# Fitting a minibinder to a ketosteroid isomerase-like protein

The site on this target, a ketosteroid isomerase-like protein from Actinomycetes, mixes aromatic and aliphatic side chains with charged groups and exposed backbone. A binder must cover the greasy parts without stranding polar groups, which pay a price when they lose water and find no new partner.

Target sequence: MAREVRAYVDAVNARDLDALVAAFGPDGVVIDVTRPIRGHDAIREWARAEVIGGTLKVVSIAERRSNGQKLLVHWAPAGSGGWRAYYDFTVSGGRIVRADLQYA

Starting minibinder, 82 residues: MIQKNIRKVMESFSEKEQKKFVKYLKNSGMTKAMSMVRKILKKLGFSKDDQYDVADEMLSKVKEAMREGVTSEKELVNVLLN

Predicted structure:
């Protein structure tokens, strides 16, 4: 698993909001199904409200690219048994520049 | 059938509630949308496995419709009913 992608996964499971935000470049974007969440301030608010407290299990690496990886994950937010999703990460300059989150 | 179960969920709502529900699914991210749908399925007495399967298919249908250009709540309700 790419270093930048591992940093995201580890931050989620450690419930470390600061580390989660820092995994993204300053202009990074999360695409939450159809909703773009751009930049550190928006990503921090999104993660605080919707991510922290959950558990992210990597099931497999579905695709490997020179500039990113697509993961098959099981995402279980707080109080939920969770569901399968594809998290498609694009990395540049040692940071995540885009995380595209889609239902599996 | 999963579609019969999706229809059962939708028919548990009034028309006004159906539009509010699809509006919420359209505008929410993955976590909020899935949590809402599963909560409804649990209240309707669906098994845990059916909660996963029905919720996943409902959200997949909405995602596919929106990708094809469907944006109105009325049309999204029809997508879930059919």
């Amino acid at each position: 698993m790419a270093r930048e992608v591992r940093a995201y996964v580890d931050a989620v499971n450690a419930r470390d909001l600061d580390a989660l935000v820092a995994a993204f470049g300053p202009d990074g974007v999360v695409i939450d199904v159809t909703r773009p969440i751009r930049g550190h301030d928006a990503i921090r608010e999104w993660a605080r409200a919707e991510v922290i407290g959950g558990t992210l299990k990597v099931v497999s690496i579905a695709e490997r690219r020179s500039n990113g990886q697509k993961l098959l994950v099981h995402w279980a937010p707080a109080g939920s048994g969770g569901w399968r999703a594809y998290y498609d990460f694009t990395v540049s300059g040692g940071r995540i520049v885009r995380a595209d989150l889609q239902y599996a | 059938m999963i579609q019969k179960n999706i229809r059962k969920v939708m028919e548990s709502f009034s028309e006004k509630e159906q539009k509010k529900f699809v509006k919420y699914l359209k505008n929410s991210g993955m976590t909020k949308a899935m949590s809402m749908v599963r909560k409804i399925l649990k209240k309707l007495g669906f098994s845990k496995d059916d909660q996963y399967d029905v919720a996943d298919e409902m959200l997949s249908k909405v995602k596919e419709a929106m990708r094809e250009g469907v944006t109105s709540e009325k049309e999204l309700v029809n997508v879930l009913l059919n």

All structures and binding outcomes here are computed, not measured. Each variant makes one replacement in the best design so far and is compared with it.

## Helix 3 and the neighboring face of helix 4

The predicted binding call for K32->Y is a loss. The binder's K32, in helix 3, lies against the target's E50 and forms a salt bridge with it. With tyrosine there, the binder cannot be placed reliably, plausibly because a neutral ring cannot supply the charge pairing.

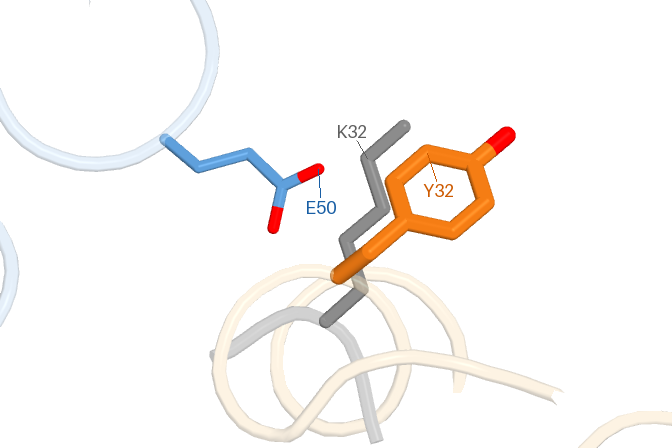
K32->Y beside target E50, with the old side chain in gray, the new one in orange and the target in blue. Throughout, dashed lines are the polar contacts of just the one model drawn; the discussion ignores those that don't recur across predictions.

As for M30->Y, the binder is predicted to end up binding worse. Its M30 nestles among target V33, W83, A85, L101, Q102 and Y103, while its backbone hydrogen-bonds to target D32. The variant yields no convincing complex. Methionine can bend to follow a pocket, where a broad, rigid ring probably fits poorly.

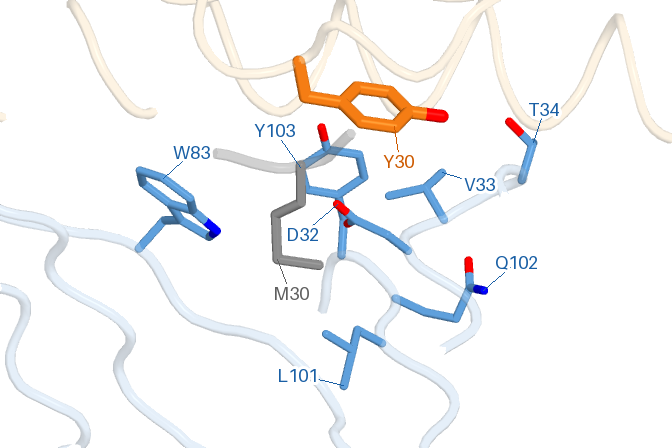
M30->Y laid onto the earlier design's pose, among target residues including V33, W83, L101 and Y103.

Introducing T31->W is expected to lower binding. The binder's T31 hydrogen-bonds to target W75 and rests against target P77. Tryptophan removes the hydroxyl and adds considerable bulk, and either could explain why the docking becomes uncertain.

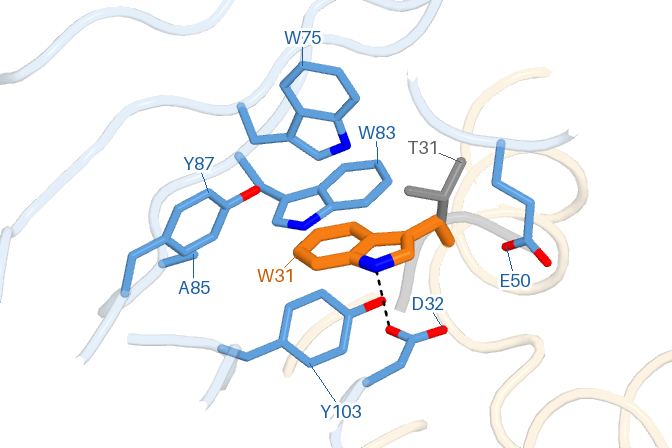
T31->W with target residues including E50, W75, W83 and Y87.

In the presence of L59->A, modelled binding appears diminished. L59, on the binder's helix 4, leans on the ring of target Y103. Alanine is probably too short to preserve that hydrophobic contact, and no dependable arrangement emerges.

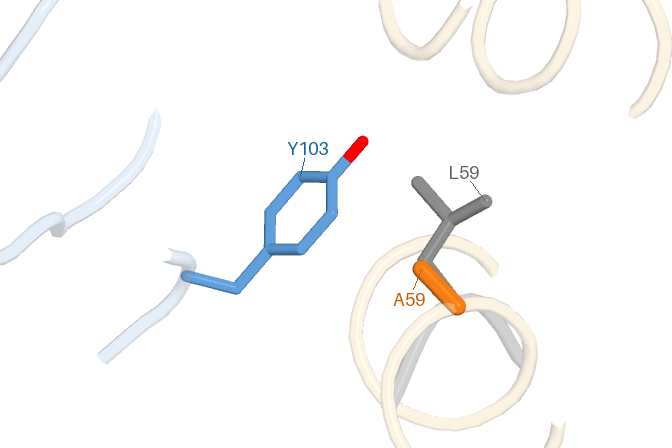
L59->A laid onto the earlier design's pose, beside target Y103.

By the calculations, M30->E appears to compromise binding. Glutamate offers a charge where methionine fills the largely nonpolar hollow around target V33, W83 and L101, and the binder loses its well-defined position. The likely cost is stripping water from a carboxylate, so similar length and flexibility seem insufficient.

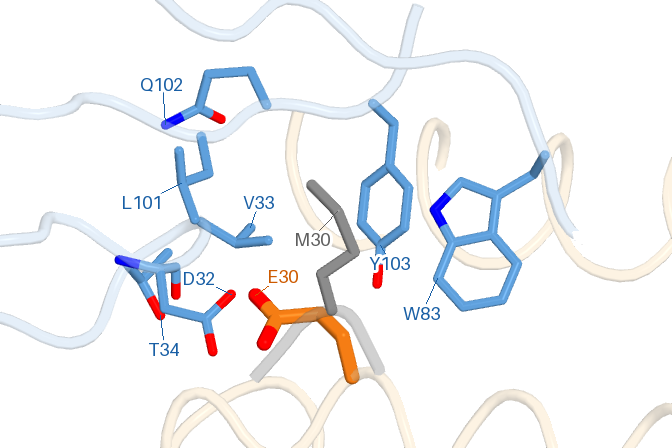
M30->E laid onto the earlier design's pose, with target residues including D32, V33, W83 and L101.

## The loop before helix 3 and the rim of helix 4

For G29->N, the computed verdict is a loss of binding. The binder's G29 sits in a loop and only grazes target D32, R35 and Y103, yet asparagine leaves the complex unresolved. Glycine may matter here because it takes little room or allows backbone angles that other residues resist.

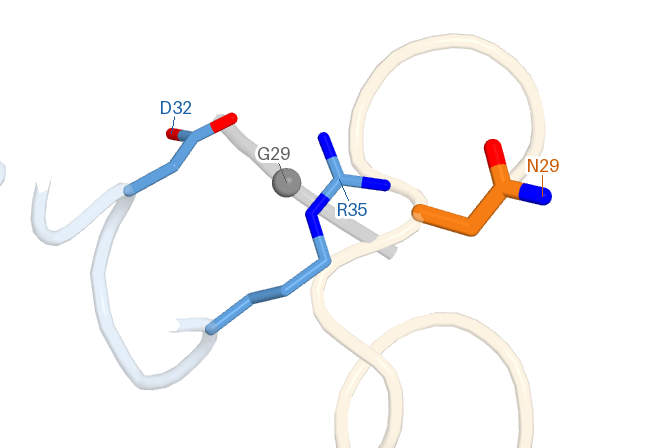
G29->N laid onto the earlier design's pose, near target D32 and R35.

With D56->G, the binder is predicted to bind about as well as before. Neither residue at this helix 4 position keeps a steady contact with the target, which may explain the tolerance. Binder K63 picks up packing against target V33 without evident benefit, and the starting sequence remains the best design so far.

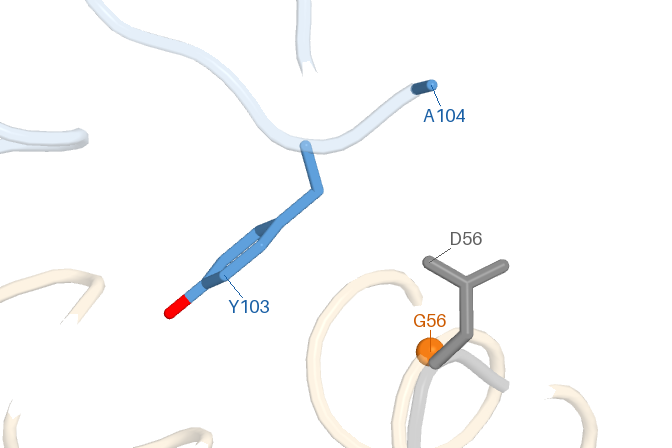
D56->G shown with target Y103 and A104.

Introducing Y52->E is expected to raise binding. The binder's Y52, in helix 4, merely brushes target G81 and G82, and the glutamate has no stable partner on the target, so the contacts do not explain the gain. E52 is carried forward in the best design so far.

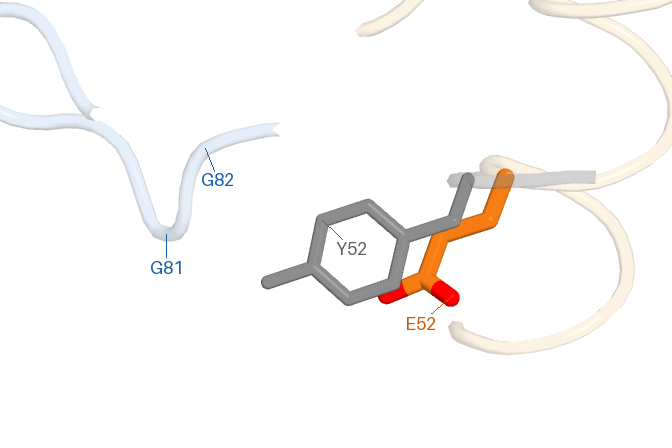
Y52->E shown with target G81 and G82.

## Around the target's aromatic side chains

With T31->D in place, predicted binding appears greatly diminished. Threonine's contacts with target W75 and P77 give way to an uncertain docking. Aspartate can accept hydrogen bonds, but it lacks threonine's hydroxyl and methyl groups, and its charge may be unwelcome near target E50.

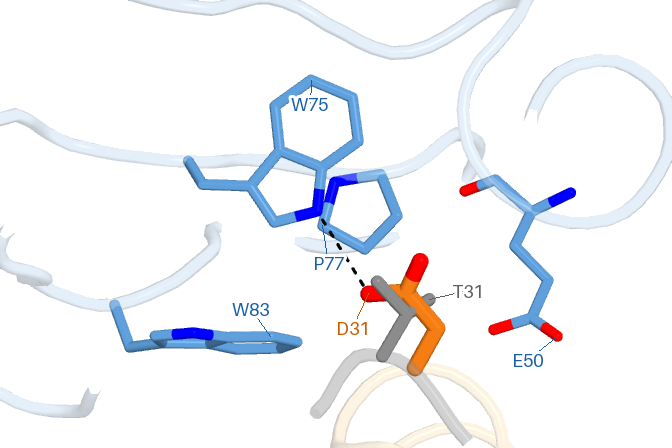
T31->D among target E50, W75, P77 and W83.

In the modelling, G29->Y appears to compromise binding severely. Where glycine skims target D32, R35 and Y103, tyrosine gives no trustworthy fit. As with asparagine, the loop seems to lack either the space or the backbone geometry for a side chain.

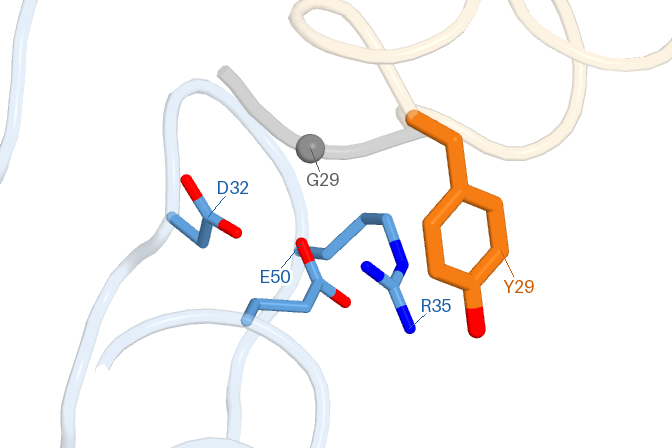
G29->Y laid onto the earlier design's pose, near target D32, R35 and E50.

The predicted call for L59->Y is a large loss of binding. Leucine packs against target Y103, and although two aromatic rings can stack, this variant finds no settled position. Together with the alanine result, this suggests a space suited to a medium-sized aliphatic group.

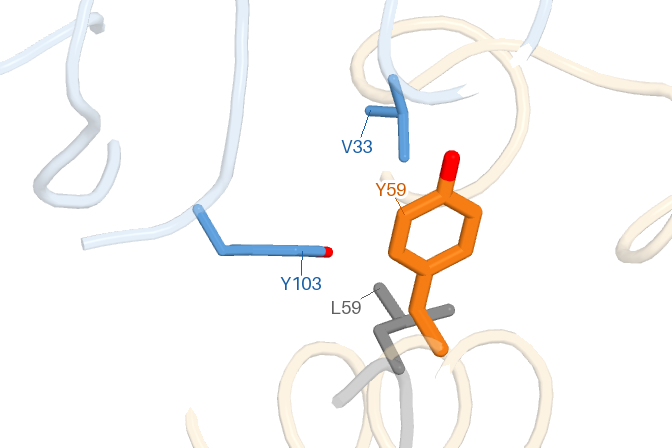
L59->Y beside target V33 and Y103.

As for T31->A, the binder ends up binding far worse in the prediction. Alanine cannot make threonine's hydrogen bond to target W75 and offers less surface to target P77, and the complex becomes doubtful. Since large, charged and small replacements all lose, a compact hydroxyl-bearing side chain is probably what counts.

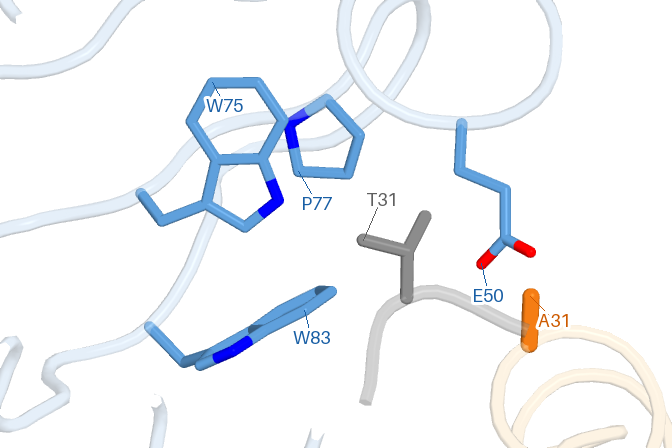
T31->A laid onto the earlier design's pose, among target E50, W75, P77 and W83.

Introducing M34->Y is expected to lower binding sharply. The binder's M34, one helical turn beyond M30, touches both W83 and Y103 of the target. No reliable placement survives the replacement, perhaps because a stiff ring cannot adapt to both aromatic neighbors as methionine does.

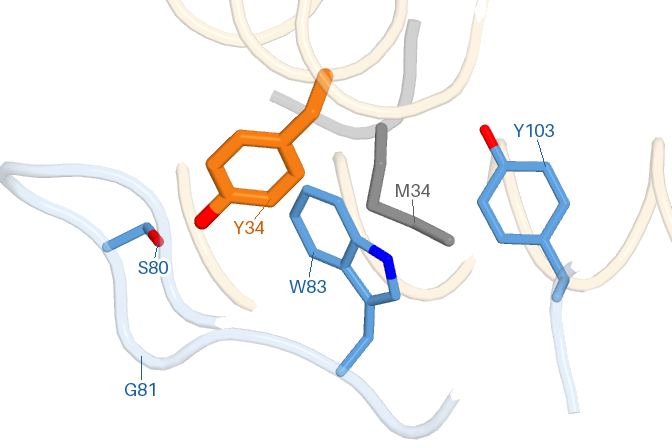
M34->Y with target S80, G81, W83 and Y103.

## The surface around target Q102 and W83

In the presence of K63->A, computed binding appears enhanced. In the best design so far, K63 on helix 4 hydrogen-bonds to target Q102. Alanine instead rests on target Y103, while binder R67 takes over bonding to Q102. The small, helix-favoring residue may permit a snugger fit without leaving the glutamine unpaired. A63 is kept alongside E52.

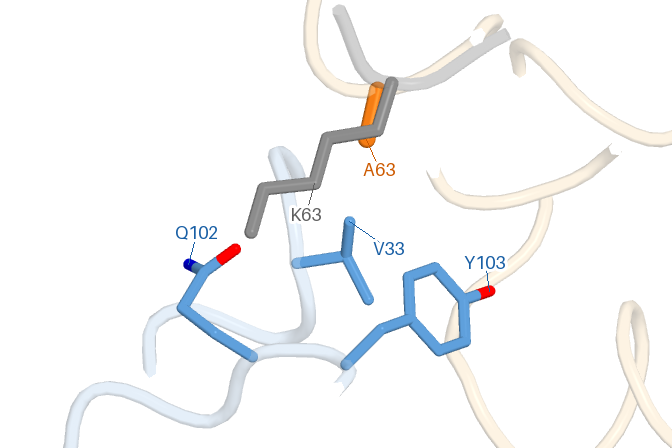
K63->A with target V33, Q102 and Y103.

Modelled on this updated design, M30->Y appears to compromise binding heavily. The binder adopts a different pose, in which tyrosine retains only target W83 from methionine's partners, and the backbone hydrogen bond to target D32 is gone. This supports the inference that the ring cannot use the methionine's pocket.

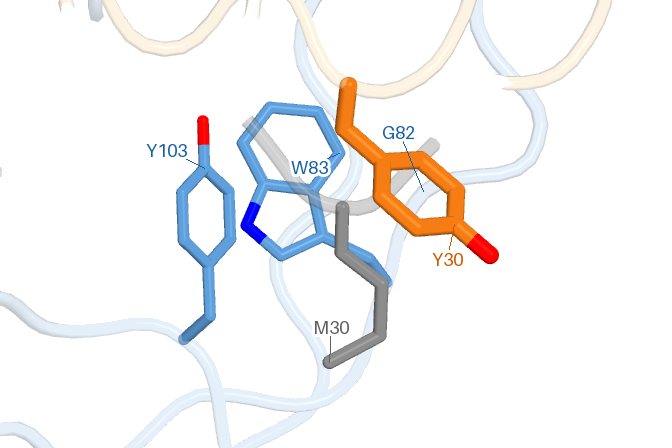
M30->Y with the old binder laid onto the new pose, near target G82, W83 and Y103.

The predicted binding call for R38->M is a large gain. The binder's R38, in helix 3, hydrogen-bonds to the backbone of target G82 and lies against target W83. Methionine gives up the bond but keeps the packing. Binder E52 now also meets W83 and hydrogen-bonds to the backbone of target R84. Binder R67 gains packing on target T34 as binder M66 loses it, and binder A63 leaves target Y103.

A nonpolar neighbor may suit the tryptophan, and removing arginine may free E52 to reach the target, so the benefit could extend beyond the replaced residue. M38 joins E52 and A63 in the best design so far.

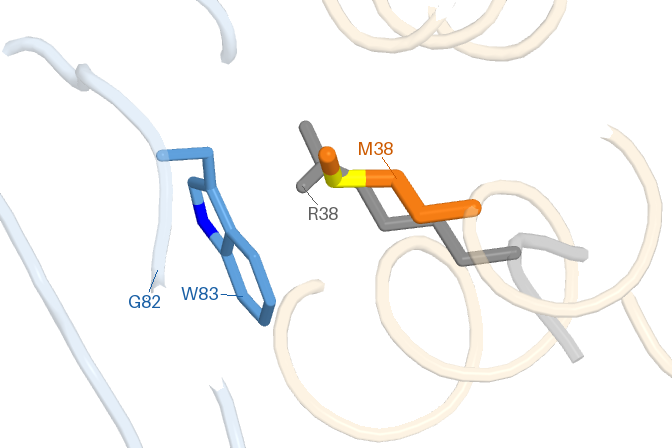
R38->M beside target G82 and W83.

## The target's stretch from D32 to R35

With G29->R, the binder is predicted to end up binding far worse. Glycine makes only glancing contact with target D32, R35 and Y103. Arginine could in principle pair with the aspartate, but no credible complex forms. Losses with amide, aromatic and basic side chains point to size or backbone shape more than charge.

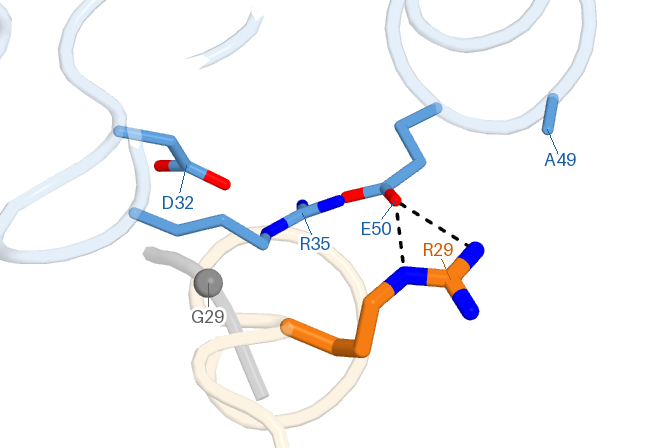
G29->R with target D32, R35, A49 and E50.

Introducing M30->Y, now alongside M38, is expected to lower binding greatly. Methionine still fills its pocket and bonds through its backbone to target D32, whereas the tyrosine variant has no clear docking. Gains elsewhere apparently cannot offset a poor fit here.

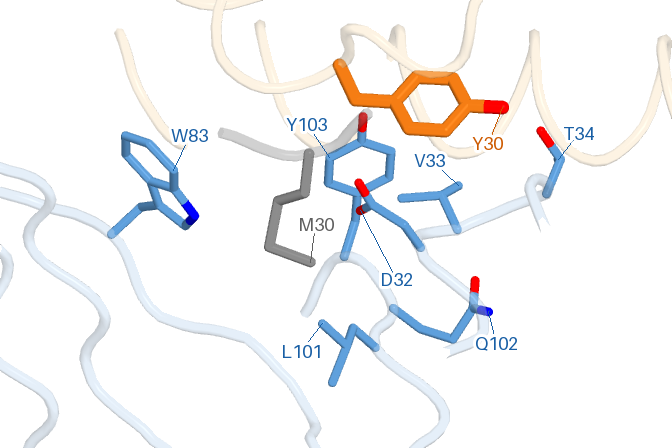
M30->Y laid onto the earlier design's pose, among target residues including D32, V33, W83 and Y103.

In the presence of S28->G, predicted binding appears much diminished. The binder's S28, in the loop, lightly touches target R35, while glycine skims target D32, V33, T34 and R35 as the pose shifts. The backbones of binder L25 and K26 gain hydrogen bonds to target Y103 and T34, respectively, and L25 also packs against Y103.

However, binder M30 parts from target L101, binder M34 from target Y103, and binder E52 from target W83. A looser loop seems to trade central packing for less valuable contacts at the edge.

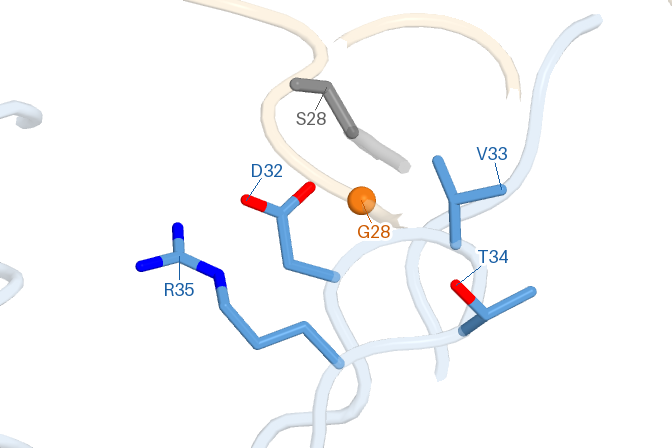
S28->G with the old binder laid onto the new pose, beside target D32, V33, T34 and R35.

## The whole interface

The best design overall carries R38->M, Y52->E and K63->A. It is predicted to bind far better than the start, with a confidently modelled interface.

Final sequence: MIQKNIRKVMESFSEKEQKKFVKYLKNSGMTKAMSMVMKILKKLGFSKDDQEDVADEMLSKVAEAMREGVTSEKELVNVLLN

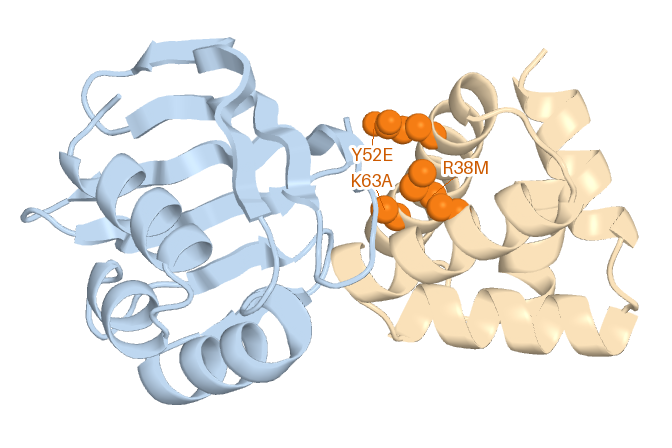
The final complex, with the target in pale blue, the binder in pale orange and the side chains that differ from the start as orange spheres.

The predictions favor flexible, nonpolar side chains along the binder's helix 3: M30 in the pocket lined by target V33, W83, A85, L101, Q102 and Y103, M34 against W83 and Y103, and M38 against W83. Beside them, they favor the compact hydroxyl of binder T31 for target W75, and lysine at binder position 32 against target E50, although the final model shows packing there without the salt bridge.

On helix 4, the preferred residues are a medium aliphatic L59 against target Y103, E52 reaching target W83 and the R84 backbone, and R67 touching target T34 while hydrogen-bonding to target Q102 and the V33 backbone. Alanine is preferred to lysine at binder position 63, even without a lasting contact.

The predictions argue against aromatic rings at binder positions 30, 31, 32, 34 and 59, acids at 30 and 31, and trimming 31 or 59 to alanine. They also favor keeping the loop's S28 and G29, since residues with little direct contact may still govern how the rest of the binder sits.